A binder to archaeal ribonuclease P protein component 1 faces a site where helices, strands and loops bring charged, polar and hydrophobic groups close together. Covering the hydrophobic groups is favorable, but any polar group stripped of water along the way needs a new partner. Here a nanobody is varied against this surface, and each mutant is compared with the baseline, the best design so far. Every structure, contact and binding outcome described is computed, not measured.

Target sequence: MLQQEKKRQQALQILKTNFINSFLENKLHPQIKGRVINETKNSFLVETNQGEKRTLKQNNIFTFTFQDKKKYKINGNLLVGNIWERLKKY

Starting nanobody: EVQLVESGGGVVQPGRSLRLSCAASGFTISDYEMHWVRQAPGKGLEWIGYIALGSHTEYNPSLKSLVTISRDDSTNTLYLQMNSLRAEDTAIYYCAKNNSGISLLNSIDWLDYWGKGTLVTVSS

The two are predicted to dock like this:
Amino acid sequence: MLQQEKKRQQALQILKTNFINSFLENKLHPQIKGRVINETKNSFLVETNQGEKRTLKQNNIFTFTFQDKKKYKINGNLLVGNIWERLKKY
Amino acid sequence: EVQLVESGGGVVQPGRSLRLSCAASGFTISDYEMHWVRQAPGKGLEWIGYIALGSHTEYNPSLKSLVTISRDDSTNTLYLQMNSLRAEDTAIYYCAKNNSGISLLNSIDWLDYWGKGTLVTVSS
């Protein structure tokens, strides 16, 4: 129980994070991988080795590598909304 | 209330195939990442694979050629198809759910809900 609550709190913190400058990989569209340079309500703009590419949040699965080097796999549907909206929601 | 109930286990001869089922209630199975994990007698937990949104699947590389994970959204049921069963496939098989939609990559420690398991015995 305490370990499950700790995991839940970690998840909430991740959903409230600023994703700019994290390394994103889209698991459903693996060609889209790179540094997040911008975020909108419904998308990320990603600097890839083939130029800037936009990926929708909804119905995608992402991995994000943050400054702590940990890789998180996140259901993109949870990320819909800008950072302000997520801070209020979560 | 989230519930996961595995079924389809039993005694099976080596070389045969077996399909396990996991009936889910309290949530819509296609909205979540669903996993199969097994534990052989005296061994630790071994991750088998998952199915996620868009029917995206990933498998433990050592098992990839022997197993297939699928689901039926109309019955809210997860399946594990196992082929060419061997004695070392004897284990309790669990289905499990990631509740948050977030995990450390390839970590079963983030699986929140587990079924009771179903025993598969592969024996001559």
């Amino acid at each position: 129980m305490l370990q499950q609550e700790k995991k839940r709190q970690q998840a909430l913190q991740i959903l409230k994070t600023n994703f700019i400058n994290s390394f994103l990989e889209n698991k459903l569209h693996p060609q889209i991988k790179g540094r997040v340079i911008n975020e909108t309500k419904n998308s990320f703009l990603v600097e890839t080795n083939q130029g800037e590419k936009r990926t929708l949040k909804q119905n995608n699965i992402f991995t994000f590598t943050f400054q702590d080097k940990k890789k998180y796999k996140i259901n993109g549907n949870l990320l819909v909304g800008n950072i302000w909206e997520r801070l209020k929601k979560y | 209330e989230v519930q996961l109930v595995e079924s389809g286990g039993g005694v099976v001869q080596p070389g045969r195939s077996l399909r396990l089922s996991c009936a889910a209630s309290g949530f819509t199975i296609s909205d979540y990442e669903m996993h199969w994990v097994r534990q052989a007698p005296g061994k630790g937990l071994e991750w088998i694979g998952y199915i996620a949104l868009g029917s995206h699947t990933e498998y433990n590389p050592s098992l990839k050629s022997l197993v297939t994970i699928s689901r039926d959204d109309s019955t809210n049921t997860l399946y594990l198809q196992m082929n060419s069963l061997r004695a070392e496939d004897t284990a309790i098989y669990y289905c499990a759910k990631n509740n948050s939609g977030i995990s450390l990559l390839n970590s079963i420690d983030w699986l929140d809900y587990w079924g009771k398991g179903t025993l598969v015995t592969v024996s001559s």

Numbering runs sequentially along each chain rather than by an antibody scheme, and all substitutions are in the binder.

## Mutant 1

Glu33Asp + Leu53Ile + Glu58Ile ranks lower than the starting design. It shortens an acid in CDR1, and in CDR2 it shifts a side-chain branch and removes a charge. Neither design can be placed reliably on the target, so contacts cannot explain the difference.

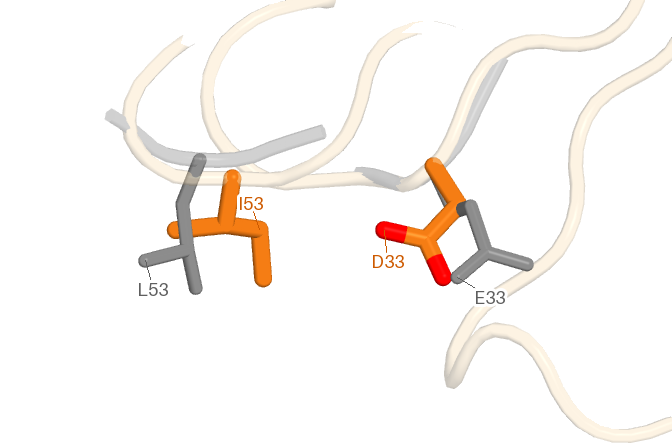
Leu53Ile and Glu33Asp, with the old binder laid onto the new pose, old side chains gray and new ones orange; target residues, blue in close-ups, are too distant to appear. Here and below, any dashes link polar atoms that lie close in one sampled model; some don't hold up in repeat predictions, and the text doesn't count them.

## Mutant 2

His56Tyr + Trp110Asp is predicted to weaken binding. CDR2 gains a larger ring while CDR3 trades an indole for a carboxylate, and the binding geometry stays uncertain.

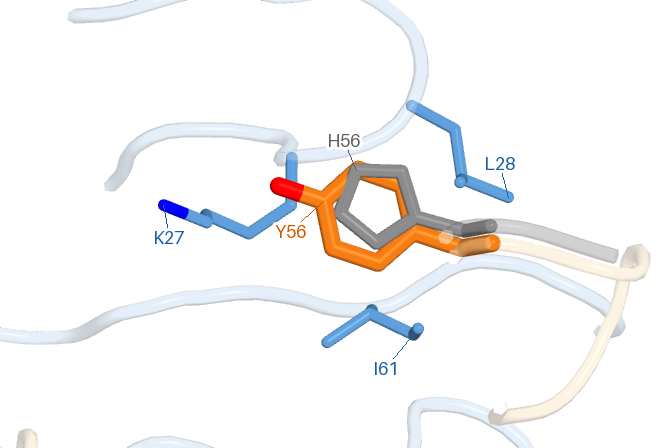
His56Tyr with target Lys27, Leu28 and Ile61.

## Mutant 3

Ile102Met + Leu105Trp ranks about level with the baseline and is not kept. Both CDR3 positions remain hydrophobic, and their new shapes yield no dependable model of the complex.

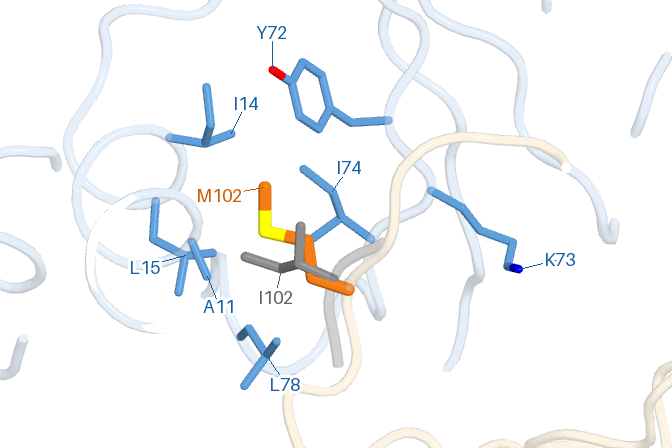
Ile102Met among target residues including Ala11, Leu15 and Ile74.

## Mutant 4

Ile102Gln + Trp110Tyr + Asp112Thr is inferior by the score. CDR3 gives up hydrophobic surface and a negative charge, but with its placement unresolved, neither loss can be tied to a contact.

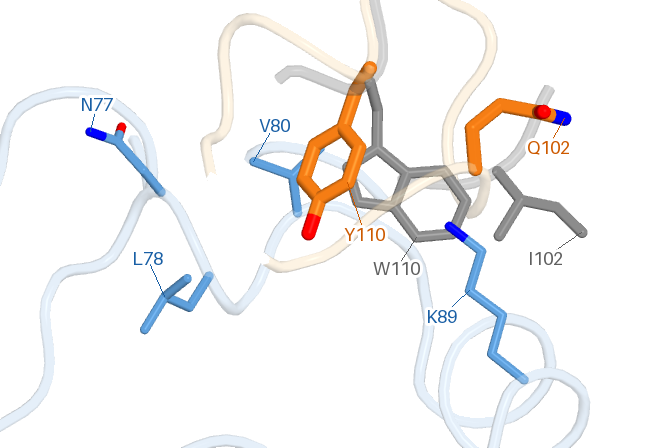
Ile102Gln and Trp110Tyr, with the old binder laid onto the new pose, near target Asn77, Leu78, Val80 and Lys89.

## Mutant 5

Asp31Trp + His56Ser is predicted to impair binding. Bulk replaces an acid in CDR1 and a ring leaves CDR2, again without a trustworthy interface to interpret.

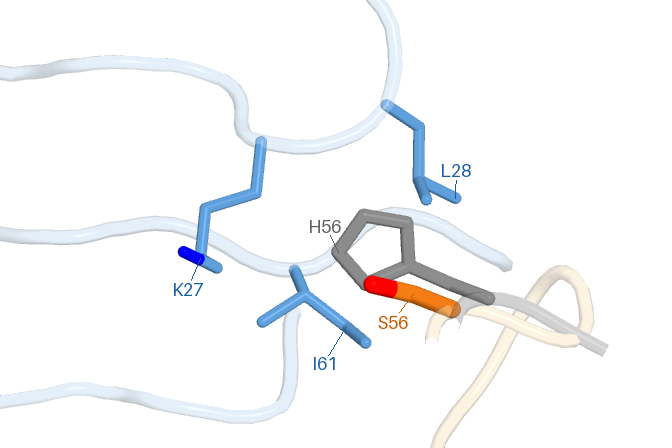
His56Ser with target Lys27, Leu28 and Ile61.

## Mutant 6

Tyr50Leu + Ser103Asn ranks lower, leaving the starting design as the baseline. Each substitution removes a hydroxyl, though the models are too uncertain to show whether that matters.

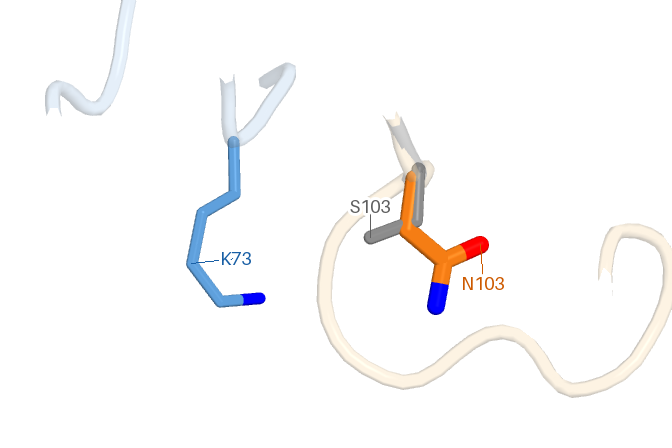
Ser103Asn beside target Lys73.

## Mutant 7

Leu104Gln + Leu105Glu is predicted to strengthen binding and becomes the baseline. The nanobody now adopts a well-defined position, with its Gln104 against target Tyr72 and its Glu105 in a salt bridge with target Lys27. Polar side chains plausibly suit this lysine-bearing surface better than two leucines, although their contributions cannot be separated.

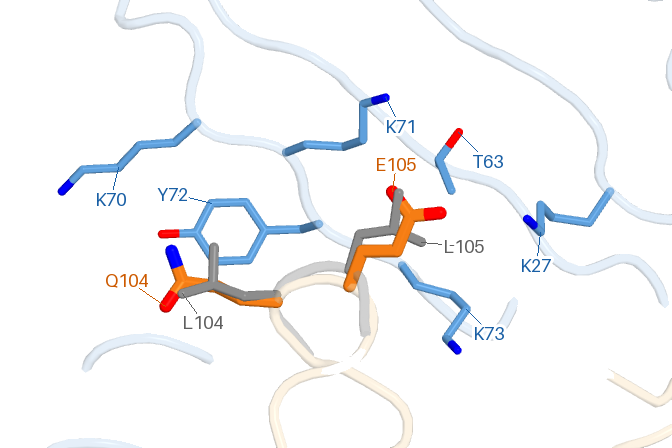
Leu104Gln and Leu105Glu with target residues including Lys27, Tyr72 and Lys73.

## Mutant 8

With Ile102Val + Trp110Gln, the modelled interface deteriorates. In the baseline, binder Ile102 nestles among target Ala11, Leu15 and Ile74, while binder Trp110 covers target Lys7, Gln10, Ala11 and Tyr72. The mutant has no reliable placement, perhaps because both replacements offer less nonpolar surface.

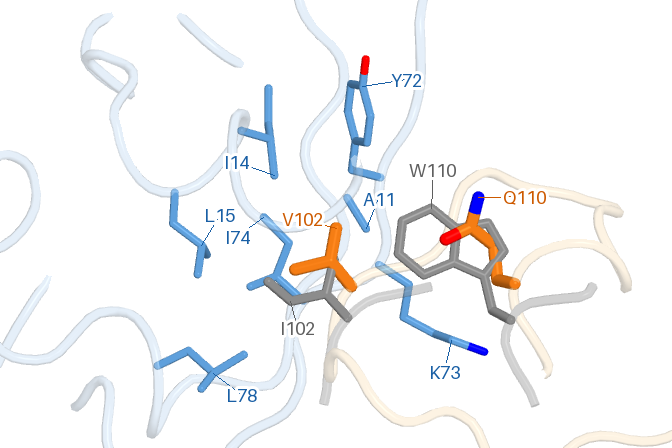
Ile102Val and Trp110Gln with target residues including Ala11, Leu15, Tyr72 and Ile74.

## Mutant 9

Ser100Gly + Gly101Glu + Asp109Ser ranks far lower. Binder Ser100 and Asp109 only graze the target in the baseline, but Gly101 forms a main-chain hydrogen bond with the backbone of target Asn75. A glutamate may crowd this close approach, and moving the glycine may change the loop's shape. Either could explain why the binding mode becomes uncertain.

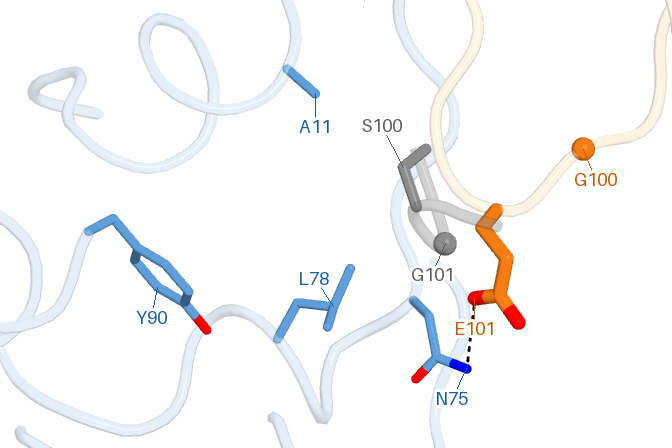
Ser100Gly and Gly101Glu with target Ala11, Asn75, Leu78 and Tyr90.

## Mutant 10

Glu58Ser + Trp110Asp is predicted to weaken binding greatly. It removes both the acid that pairs with target Lys27 and the indole that spans the target's helix and Tyr72. No dependable complex remains, and either loss may be responsible.

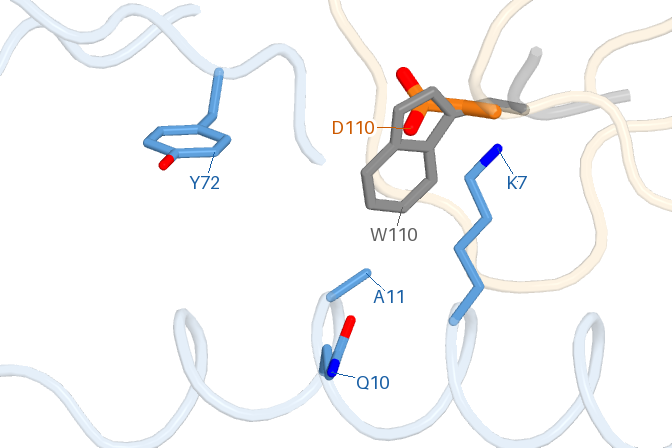
Trp110Asp with target Lys7, Gln10, Ala11 and Tyr72.

## Mutant 11

Ala52Val + Ser103Ile is far inferior by the score. In the baseline, binder Ala52 brushes target Ile61, and binder Ser103 hydrogen-bonds to target Lys73, backbone to backbone. The mutant cannot be positioned with confidence. Added bulk might disturb that pairing, but the contacts do not settle the cause.

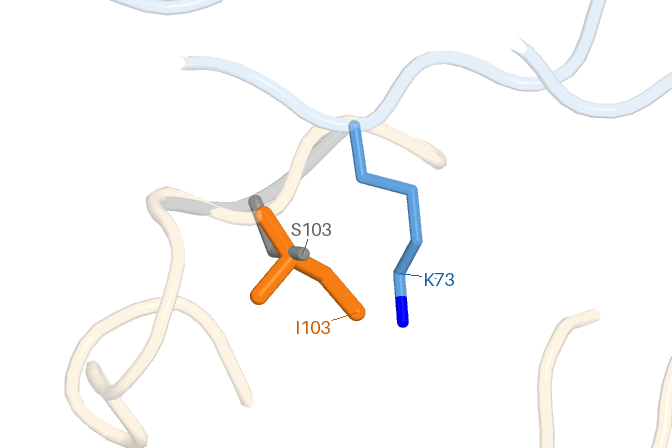
Ser103Ile beside target Lys73.

## Mutant 12

Asp31Glu + Glu33Arg is predicted to impair binding severely. Binder Asp31 scarcely reaches target Asn75, whereas binder Glu33 forms a salt bridge with target Lys73. Arginine would turn that attraction into repulsion, a likely reason, though not one tested alone, why the model loses its defined interface.

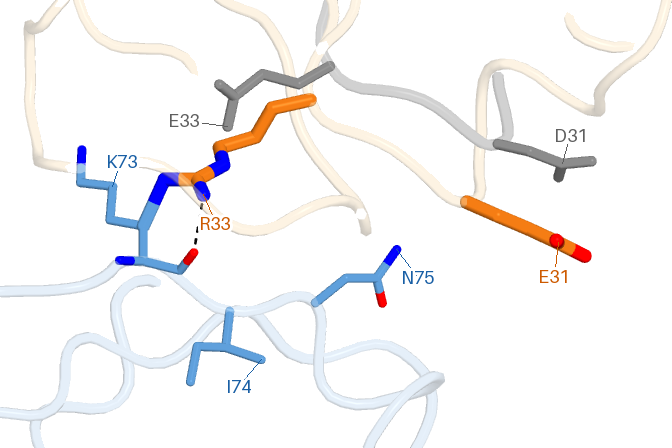
Asp31Glu and Glu33Arg with target Lys73, Ile74 and Asn75.

## Mutant 13

His56Tyr + Ser100Leu ranks higher, and both substitutions are carried forward. Where the histidine rests on target Leu28 alone, the tyrosine also reaches Lys27 and Ile61. The serine's glancing contact with target Ala11 and Leu78 gives way to leucine lying against target Lys7 and Arg8, whose long side chains offer hydrocarbon as well as charge.

Broader packing probably explains the gain. His56Tyr also appears in the lower-ranked mutant 2, but on a different baseline and alongside Trp110Asp.

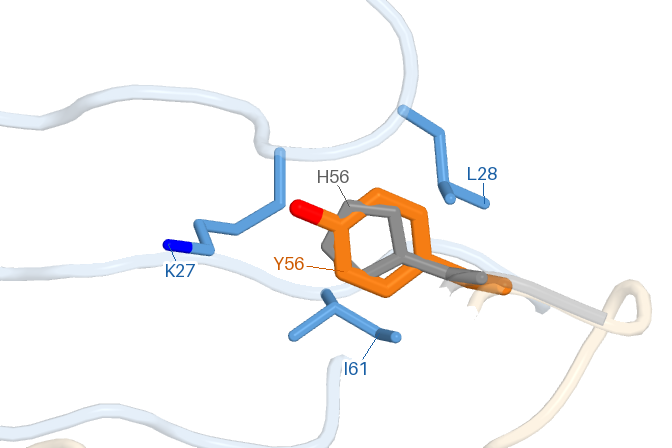
His56Tyr with target Lys27, Leu28 and Ile61.

## Mutant 14

Met34Thr + Ser107Asp + Trp110Tyr is predicted to improve binding and becomes the baseline. Binder position 107, previously without a stable contact, now forms a salt bridge with target Lys7, as does the binder's unchanged Asp109. Tyr110 keeps the tryptophan's contact with target Lys7 but gives up Gln10 and Tyr72, and binder Leu100 leaves that lysine. Position 34 has no lasting target contact in either form. Charge pairing appears to outweigh the lost packing.

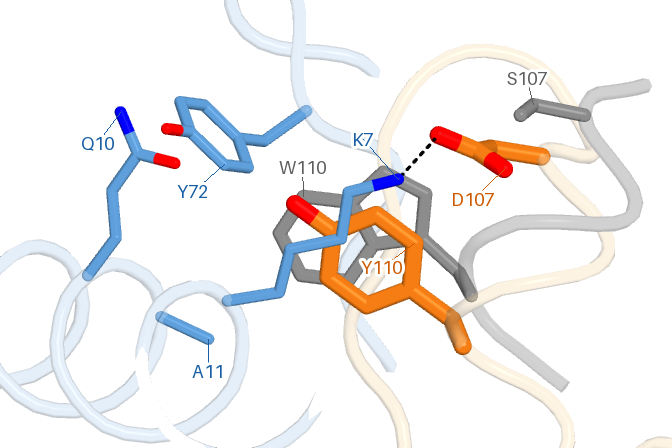
Ser107Asp and Trp110Tyr with target Lys7, Gln10, Ala11 and Tyr72.

## Mutant 15

With Leu53Trp + Ser103Trp, the modelled interface deteriorates sharply. Binder Leu53 lies across target Asn59, Asn60 and Ile61, whereas tryptophan there meets only Asn59. Binder Trp103 keeps the backbone bond to target Lys73 and adds packing against that residue and Ile61.

The surrounding contacts rearrange. Target Lys73 loses its salt bridge to binder Glu33 and its packing with Tyr50, pairing with binder Glu58 and Glu105 instead. Binder Gln104 gains a hydrogen bond to the backbone of target Lys71, but the bridge from binder Asp109 to target Lys7 breaks. The large rings seem to displace a better arrangement, so new contacts need not mean a better design.

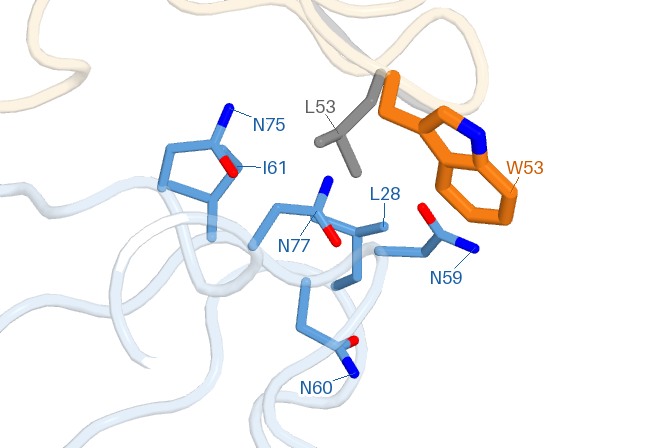
Leu53Trp with target residues including Leu28, Asn59, Asn60 and Ile61.

## Mutant 16

Ala52Val + Asn98Gln + Ile108Leu is superior by the score and is adopted. Valine sits against target Ile61, which alanine hardly reaches, while binder Tyr56 withdraws from it. Binder Leu53, Glu58 and Glu105 gain packing with target Leu28, Lys27 and Lys73, respectively.

A snugger CDR2 is a plausible cause, though positions 98 and 108, without steady target contacts before or after, could act indirectly. The tolerance of valine here suggests that Ser103Ile is the greater liability in mutant 11.

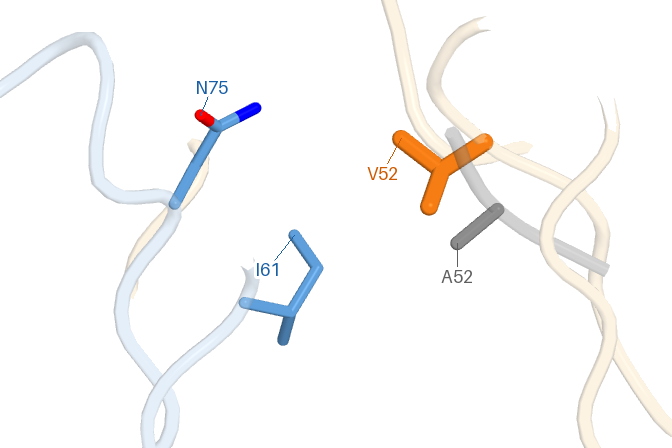
Ala52Val with target Ile61 and Asn75.

## Mutant 17

Leu53Pro + Ile102Leu + Tyr110Thr ranks far lower. It alters three packing sites at once: binder Leu53 on target Leu28 and Asn59 to Ile61, binder Ile102 between the target's helix and strand, and binder Tyr110 on target Lys7. Proline restricts the backbone, leucine branches differently and threonine lacks a ring. Any of these may explain why the complex is no longer reliably modelled.

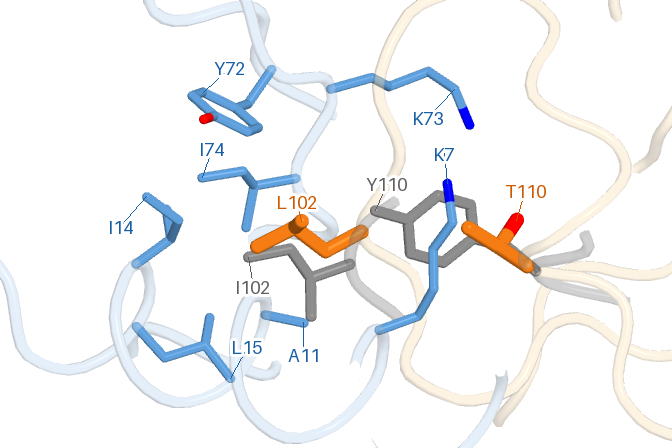
Ile102Leu and Tyr110Thr with target residues including Lys7, Ala11, Leu15, Tyr72 and Ile74.

## What the target asks of a binder

The best design is mutant 16, which also carries the substitutions of mutants 7, 13 and 14. It ranks far higher than the start and has a confidently predicted interface.

Final sequence: EVQLVESGGGVVQPGRSLRLSCAASGFTISDYETHWVRQAPGKGLEWIGYIVLGSYTEYNPSLKSLVTISRDDSTNTLYLQMNSLRAEDTAIYYCAKQNLGISQENDLDYLDYWGKGTLVTVSS

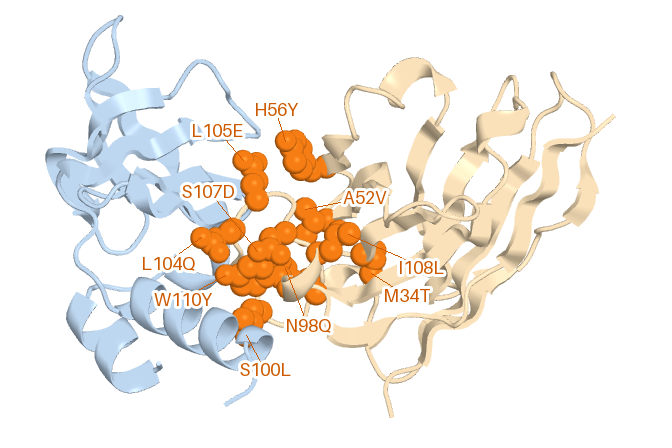
The final complex, with the target pale blue, the binder pale orange and side chains that differ from the start as orange spheres.

The predictions favor a hydrophobic anchor surrounded by acids. Binder Ile102 lodges among target Ala11, Ile14, Leu15, Tyr72 and Ile74, flanked by the small Gly101 and Ser103, whose backbones bond to those of target Asn75 and Lys73. The binder's carboxylates meet the target's basic residues: Glu33 with Lys73, Glu58 and Glu105 with Lys27, Asp107 and Asp109 with Lys7, and Asp112 with Arg8.

In CDR2, the models favor aliphatic Val52 and Leu53 and aromatic Tyr56 over the patch around target Leu28 and Ile61, with binder Tyr50 hydrogen-bonded to target Lys73. In CDR3, Leu100 and a ring at 110 cover the target's helix, and Gln104 meets target Tyr72.

The predictions disfavor reversing or removing the paired acids, enlarging binder positions 101 and 103, putting tryptophan or proline at 53, and losing the ring at 110. Because every mutant combines substitutions, these preferences for single positions remain inferences.